Reshaping an antibody interface on an Rrf2 family regulator

The starting design is an antibody Fv set against an Rrf2 family transcriptional regulator from unclassified Candidatus Omnitrophota. All structures and effects on binding described here are computed, not measured. Residues are numbered sequentially along each chain, not by an antibody convention.

Target: MRISAKIDYACRALLELSLHWPNHAPLQINTIAQNRQIPHKFLTQILIHLKQLGYVRSMRGKSGGYLLVRAPRNINLREVVQSFSDTGNDYDTKQKNKTDTFTSIWQEIEEETFKAMQSMTFEEIIKRESALHNVAMFAI

Starting design: VH: DVQLQESGPSLVKPSQTLSLTCSVTGDSITSSVLSWIRKFPGNRLEYMGFVKWNGEIYYNPSLKSRISITRDTSKNQYYLDLNSVTTEDTATYYCANDGLEYWGQGTLVTVSA VL: DIVLTQSPATLSVTPGNSVSLSCRASQSIDFMLHWYQQKSHESPRLLIKYADILLSGIPSRFSGSGSGTDFTLSINSVETEDFGMYFCQQSLTSNPTFGGGTKLEIK

VH sits against helices and loops. Its Trp53 rests on target Leu19 and Ile126, while its Asp27 and Asp98 form salt bridges with target Arg73. VL covers strand residues Arg57, Met59 and Leu67 of the target, along with nearby Val69. This design is the reference until a mutant improves on it.

The first mutant, VH S32T with D98T, is predicted to be severely damaging. In CDR-H1, Ser32 only grazes target Arg73 and Glu123, but Asp98 in CDR-H3 pairs with Arg73, and threonine cannot supply that charge. The mutant has no reliable pose, so this explanation remains an inference.

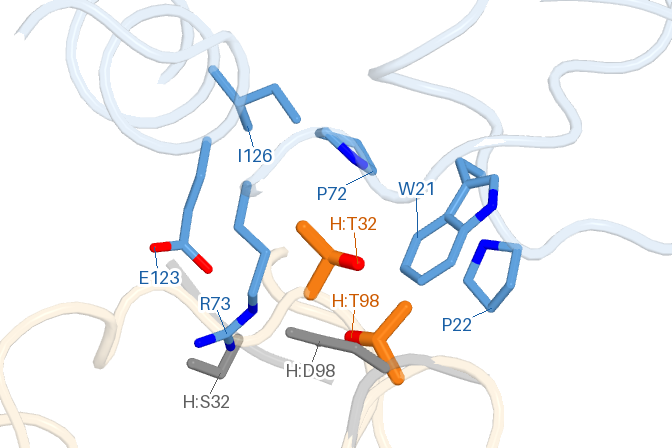
VH D98T and S32T overlaid on the reference pose near target Arg73 and Glu123, with old side chains gray, new ones orange and target residues blue. Only one of the repeated predictions is pictured each time, with dashes for its possible hydrogen bonds; the description keeps to bonds found in a majority of the models.

With VL Y50G and I53L in CDR-L2, predicted affinity is far lower. Tyr50 hydrogen-bonds through its backbone to target Arg57 and lies against Val69, and Ile53 touches both. Glycine removes the ring and loosens the backbone, while leucine shifts the branching. Either could explain why no convincing pose emerges.

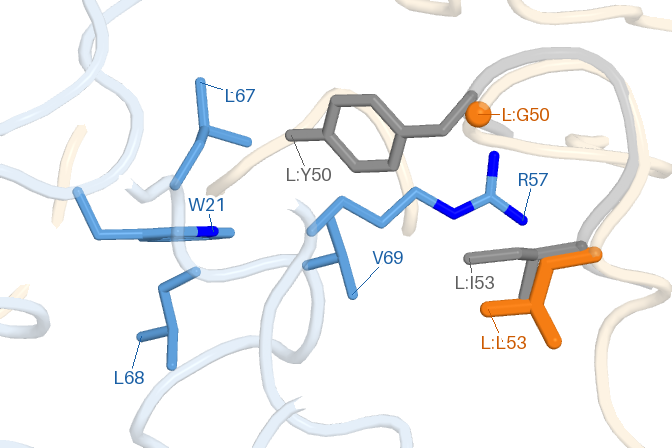
VL Y50G and I53L overlaid on the reference pose beside target Arg57 and Val69.

Combining VH D98Y with VL F31S is expected to hurt badly. The mutant gives up both the charge facing target Arg73 and the CDR-L1 ring lying on Arg57 and Met59. Its placement is uncertain, and the two losses cannot be separated.

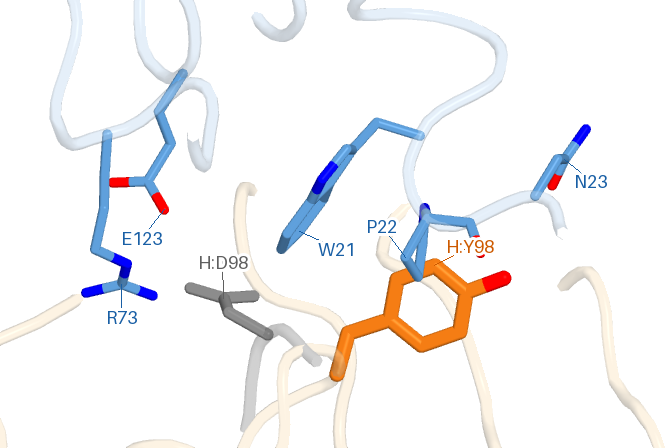
VH D98Y overlaid on the reference pose near target Arg73 and Glu123.

VH S28A and S32A with VL L92I are predicted to be tolerated. VH Ala28 loses a faint touch on target Lys127, whereas Ala32 packs against Glu123 and hydrogen-bonds to it through the backbone. VL Ile92 settles on target Met59 and VH Trp53 reaches Ser130, but VH Asp27 loses its bridge to Arg73. Gains and losses may cancel, and the reference stays.

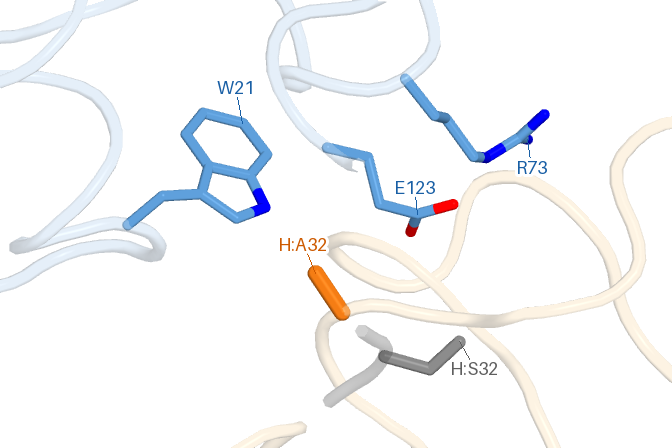
VH S32A near target Arg73 and Glu123.

Predicted affinity is about the same after VH I57T and VL M32V. Neither residue at VH 57 holds a steady contact. The shorter VL Val32 only brushes target Met59 and Leu67, where methionine lay against Leu67. VL Leu92 gains packing on Met59, while VH Asp27 loses its Arg73 bridge and VH Trp53 its packing on Leu19. The mutant is not kept.

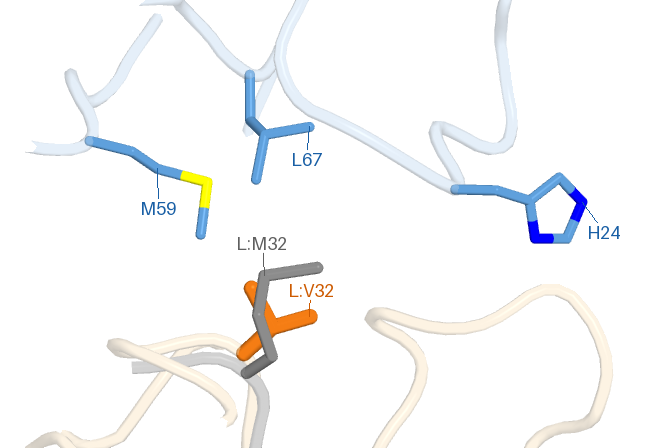
VL M32V beside target Met59 and Leu67.

Pairing VL M32V with VL S94P is expected to enhance affinity. Val32 again withdraws from target Leu67 and VL Leu92 again meets Met59, this time without the VH losses. Pro94 skims target His24 just as serine did. Proline may stiffen CDR-L3, but the contacts do not establish the cause. Both changes enter the reference.

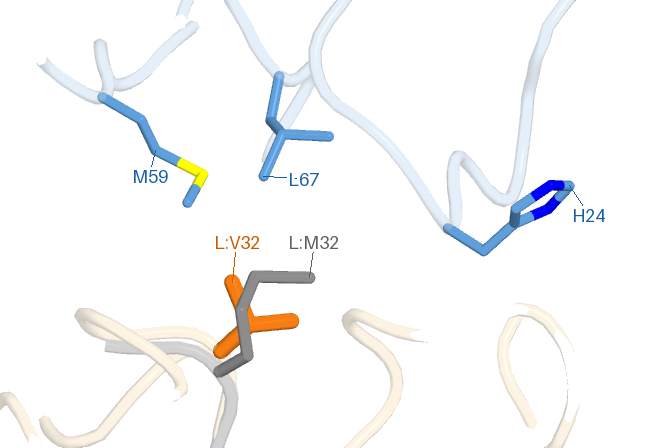
VL M32V with target His24, Met59 and Leu67.

VH S31G, V33Y and G99V leave the modelled interface about as good as before. Gly31 largely gives up serine's contact with target Glu123 and Lys127, Tyr33 rests on Pro22 as valine did, and Val99 turns a glancing touch on Trp21 into packing. The added bulk brings no net predicted gain and is not retained.

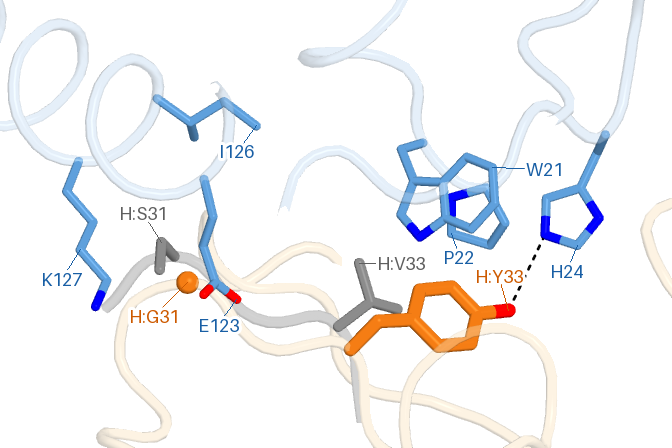
VH V33Y and S31G near target Trp21, Pro22, Glu123 and Lys127.

VH V33Y with Y58F is predicted to be tolerated. Tyr33 extends valine's contact from target Pro22 to Trp21, a surface well suited to an aromatic ring. Position 58 in CDR-H2 has no lasting contact with or without its hydroxyl. The reference is unchanged.

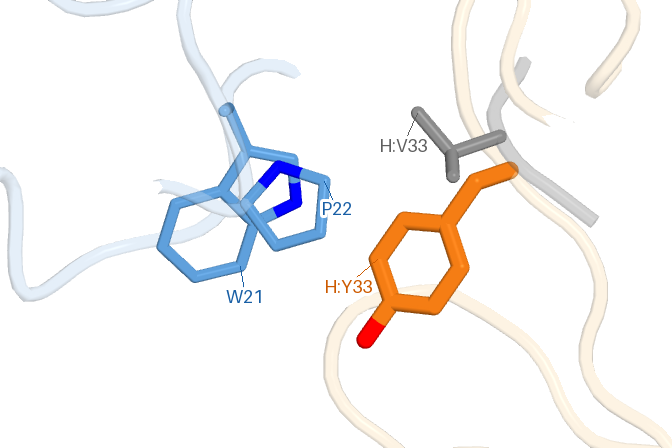
VH V33Y against target Trp21 and Pro22.

The mutant carrying VH S28W, VH S31N and VL T93E is expected to reduce affinity. Trp28 loses serine's light touch on target Lys127, Asn31 still meets Glu123 and Lys127, and Glu93 remains at the edge of His24. These small differences do not explain the decline.

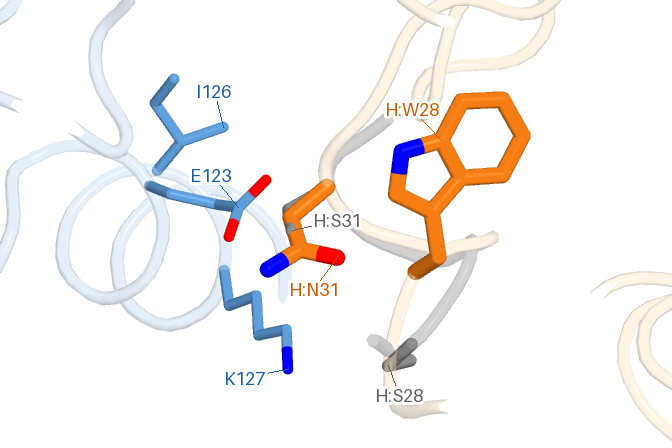
VH S31N and S28W near target Glu123 and Lys127.

With VH S31G, VH L100D and VL L54R, the modelled interface improves. Gly31 eases off target Glu123 and Lys127, and the other two positions make no steady contact before or after. Elsewhere in VH, Val33 reaches target Trp21, Phe50 meets Pro22, and Trp53 hydrogen-bonds to the Leu19 backbone. VH may be seating more closely, although S31G brought no gain with its earlier partners. All three changes are carried forward.

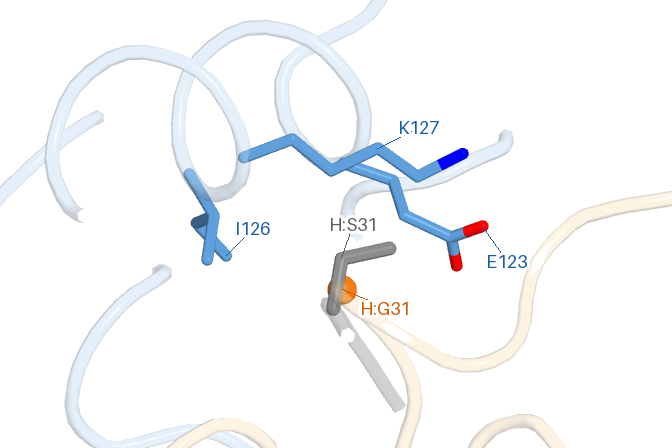
VH S31G beside target Glu123, Ile126 and Lys127.

VH V33Y with K52R is predicted to be advantageous. Tyr33 covers target Trp21 and Pro22, as valine does in the reference. In CDR-H2, Lys52 makes only glancing contact, whereas Arg52 packs on target His20 and Trp21 and hydrogen-bonds to the backbone of His20, Trp21 and Pro22. Its broad guanidinium group suits a run of backbone carbonyls. VH Asp100 also bonds to Trp21 and takes over from VH Asp98 at Arg73. Since V33Y was neutral in earlier mutants, arginine is the likelier contributor. This pair joins the reference.

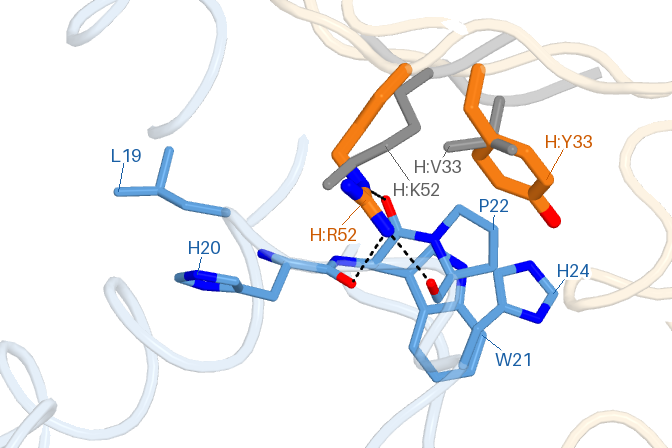
VH K52R and V33Y against target His20, Trp21 and Pro22.

Predicted affinity is lower with VH S28R and R52K. Lysine loses arginine's backbone bonds and only brushes target Leu19 and His20. Arg28, replacing a marginal serine, bonds to the backbone of target Arg73 but brings like charges together. VH Asp98 regains its Arg73 bridge, while VH Asp27 loses its bridge to Lys127 and VH Ser32 its bond to Arg73. The result supports arginine at 52, though S28R may share the blame.

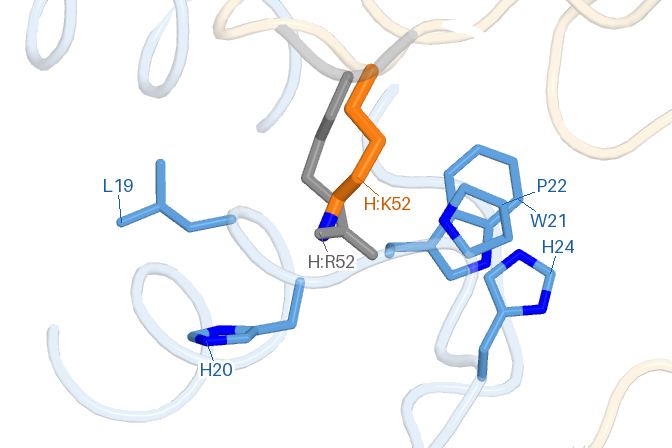
VH R52K beside target Leu19, His20, Trp21 and Pro22.

The modelled interface deteriorates sharply with VH S28W and Y102R. Trp28 stays peripheral, grazing target Lys127. At the end of CDR-H3, Tyr102 lies against target Arg73, and arginine replaces that ring with a like charge. VH Ser32 and Asn97 lose their bonds to Arg73, and VH Arg52 its packing on Trp21. Repulsion is a plausible cause, but S28W also appeared in an earlier mutant with lower predicted affinity.

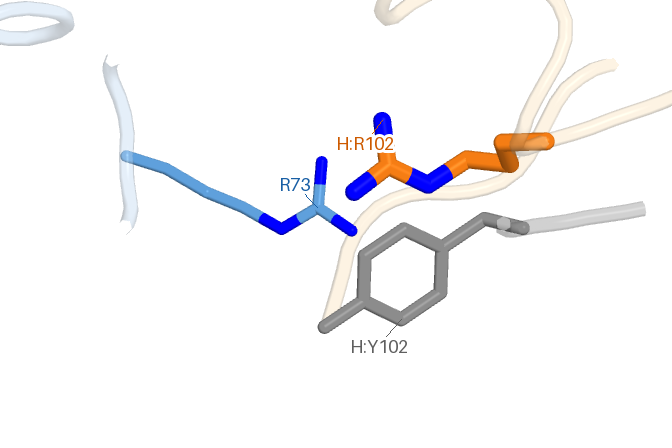
VH Y102R next to target Arg73.

VH Y102F with VL Y50R and S91D is expected to reduce affinity greatly. Phe102 keeps the ring that faces target Arg73. VL Arg50, however, puts a positive charge near target Arg57 and removes a tyrosine that packs on Val69 and bonds to the Leu68 backbone. VL Asp91 adds charge where serine's backbone bonds to target His24. No dependable pose results, and no single change can be blamed.

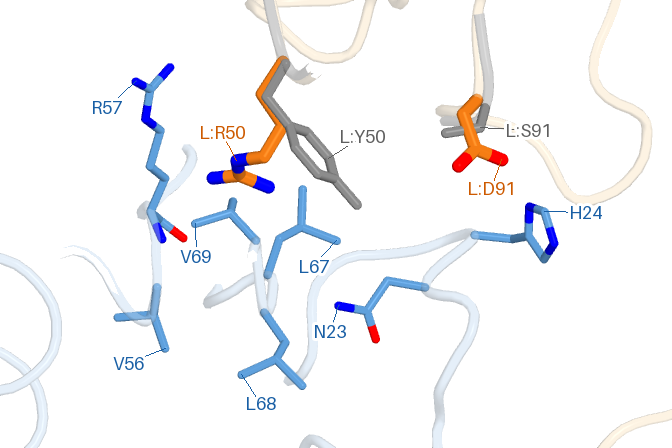
VL Y50R and S91D overlaid on the reference pose near target His24, Arg57, Leu68 and Val69.

The best design overall carries VH S31G, V33Y, K52R and L100D with VL M32V, L54R and S94P. Its interface is modelled with confidence, and its predicted affinity is far higher than at the start.

Final design: VH: DVQLQESGPSLVKPSQTLSLTCSVTGDSITGSYLSWIRKFPGNRLEYMGFVRWNGEIYYNPSLKSRISITRDTSKNQYYLDLNSVTTEDTATYYCANDGDEYWGQGTLVTVSA VL: DIVLTQSPATLSVTPGNSVSLSCRASQSIDFVLHWYQQKSHESPRLLIKYADIRLSGIPSRFSGSGSGTDFTLSINSVETEDFGMYFCQQSLTPNPTFGGGTKLEIK

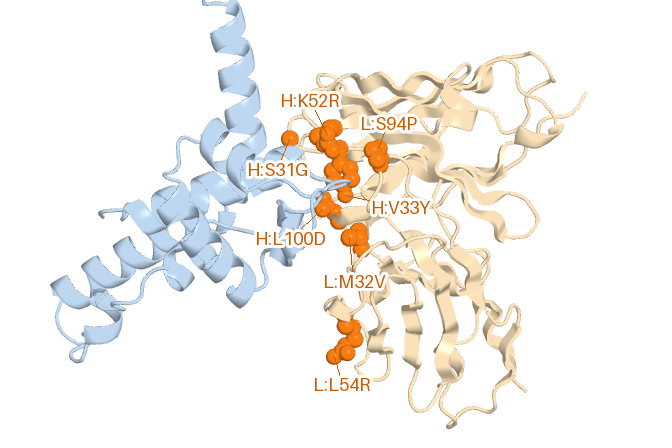
The whole final complex, with the target pale blue, the binder pale orange and side chains that differ from the start as orange spheres.

Against this target, the predictions favor arginine at VH 52 to bond with the His20 to Pro22 backbone, flanked by VH Tyr33, Phe50 and Trp53 packing on that stretch and the neighboring helices. Target Arg73 is best met by an aspartate in CDR-H3, hydrogen-bonding partners and the ring of VH Tyr102. Around target Arg57, Met59 and Val69, the favored designs keep aromatic VL Phe31 and Tyr50, hydrophobic Ile53, and Asp52 for a salt bridge. Although these lessons come from combined changes, the predictions argue against stripping those rings, removing acidic charge near Arg73, placing positive charge beside target Arg57 or Arg73, and adding bulk at VH 28.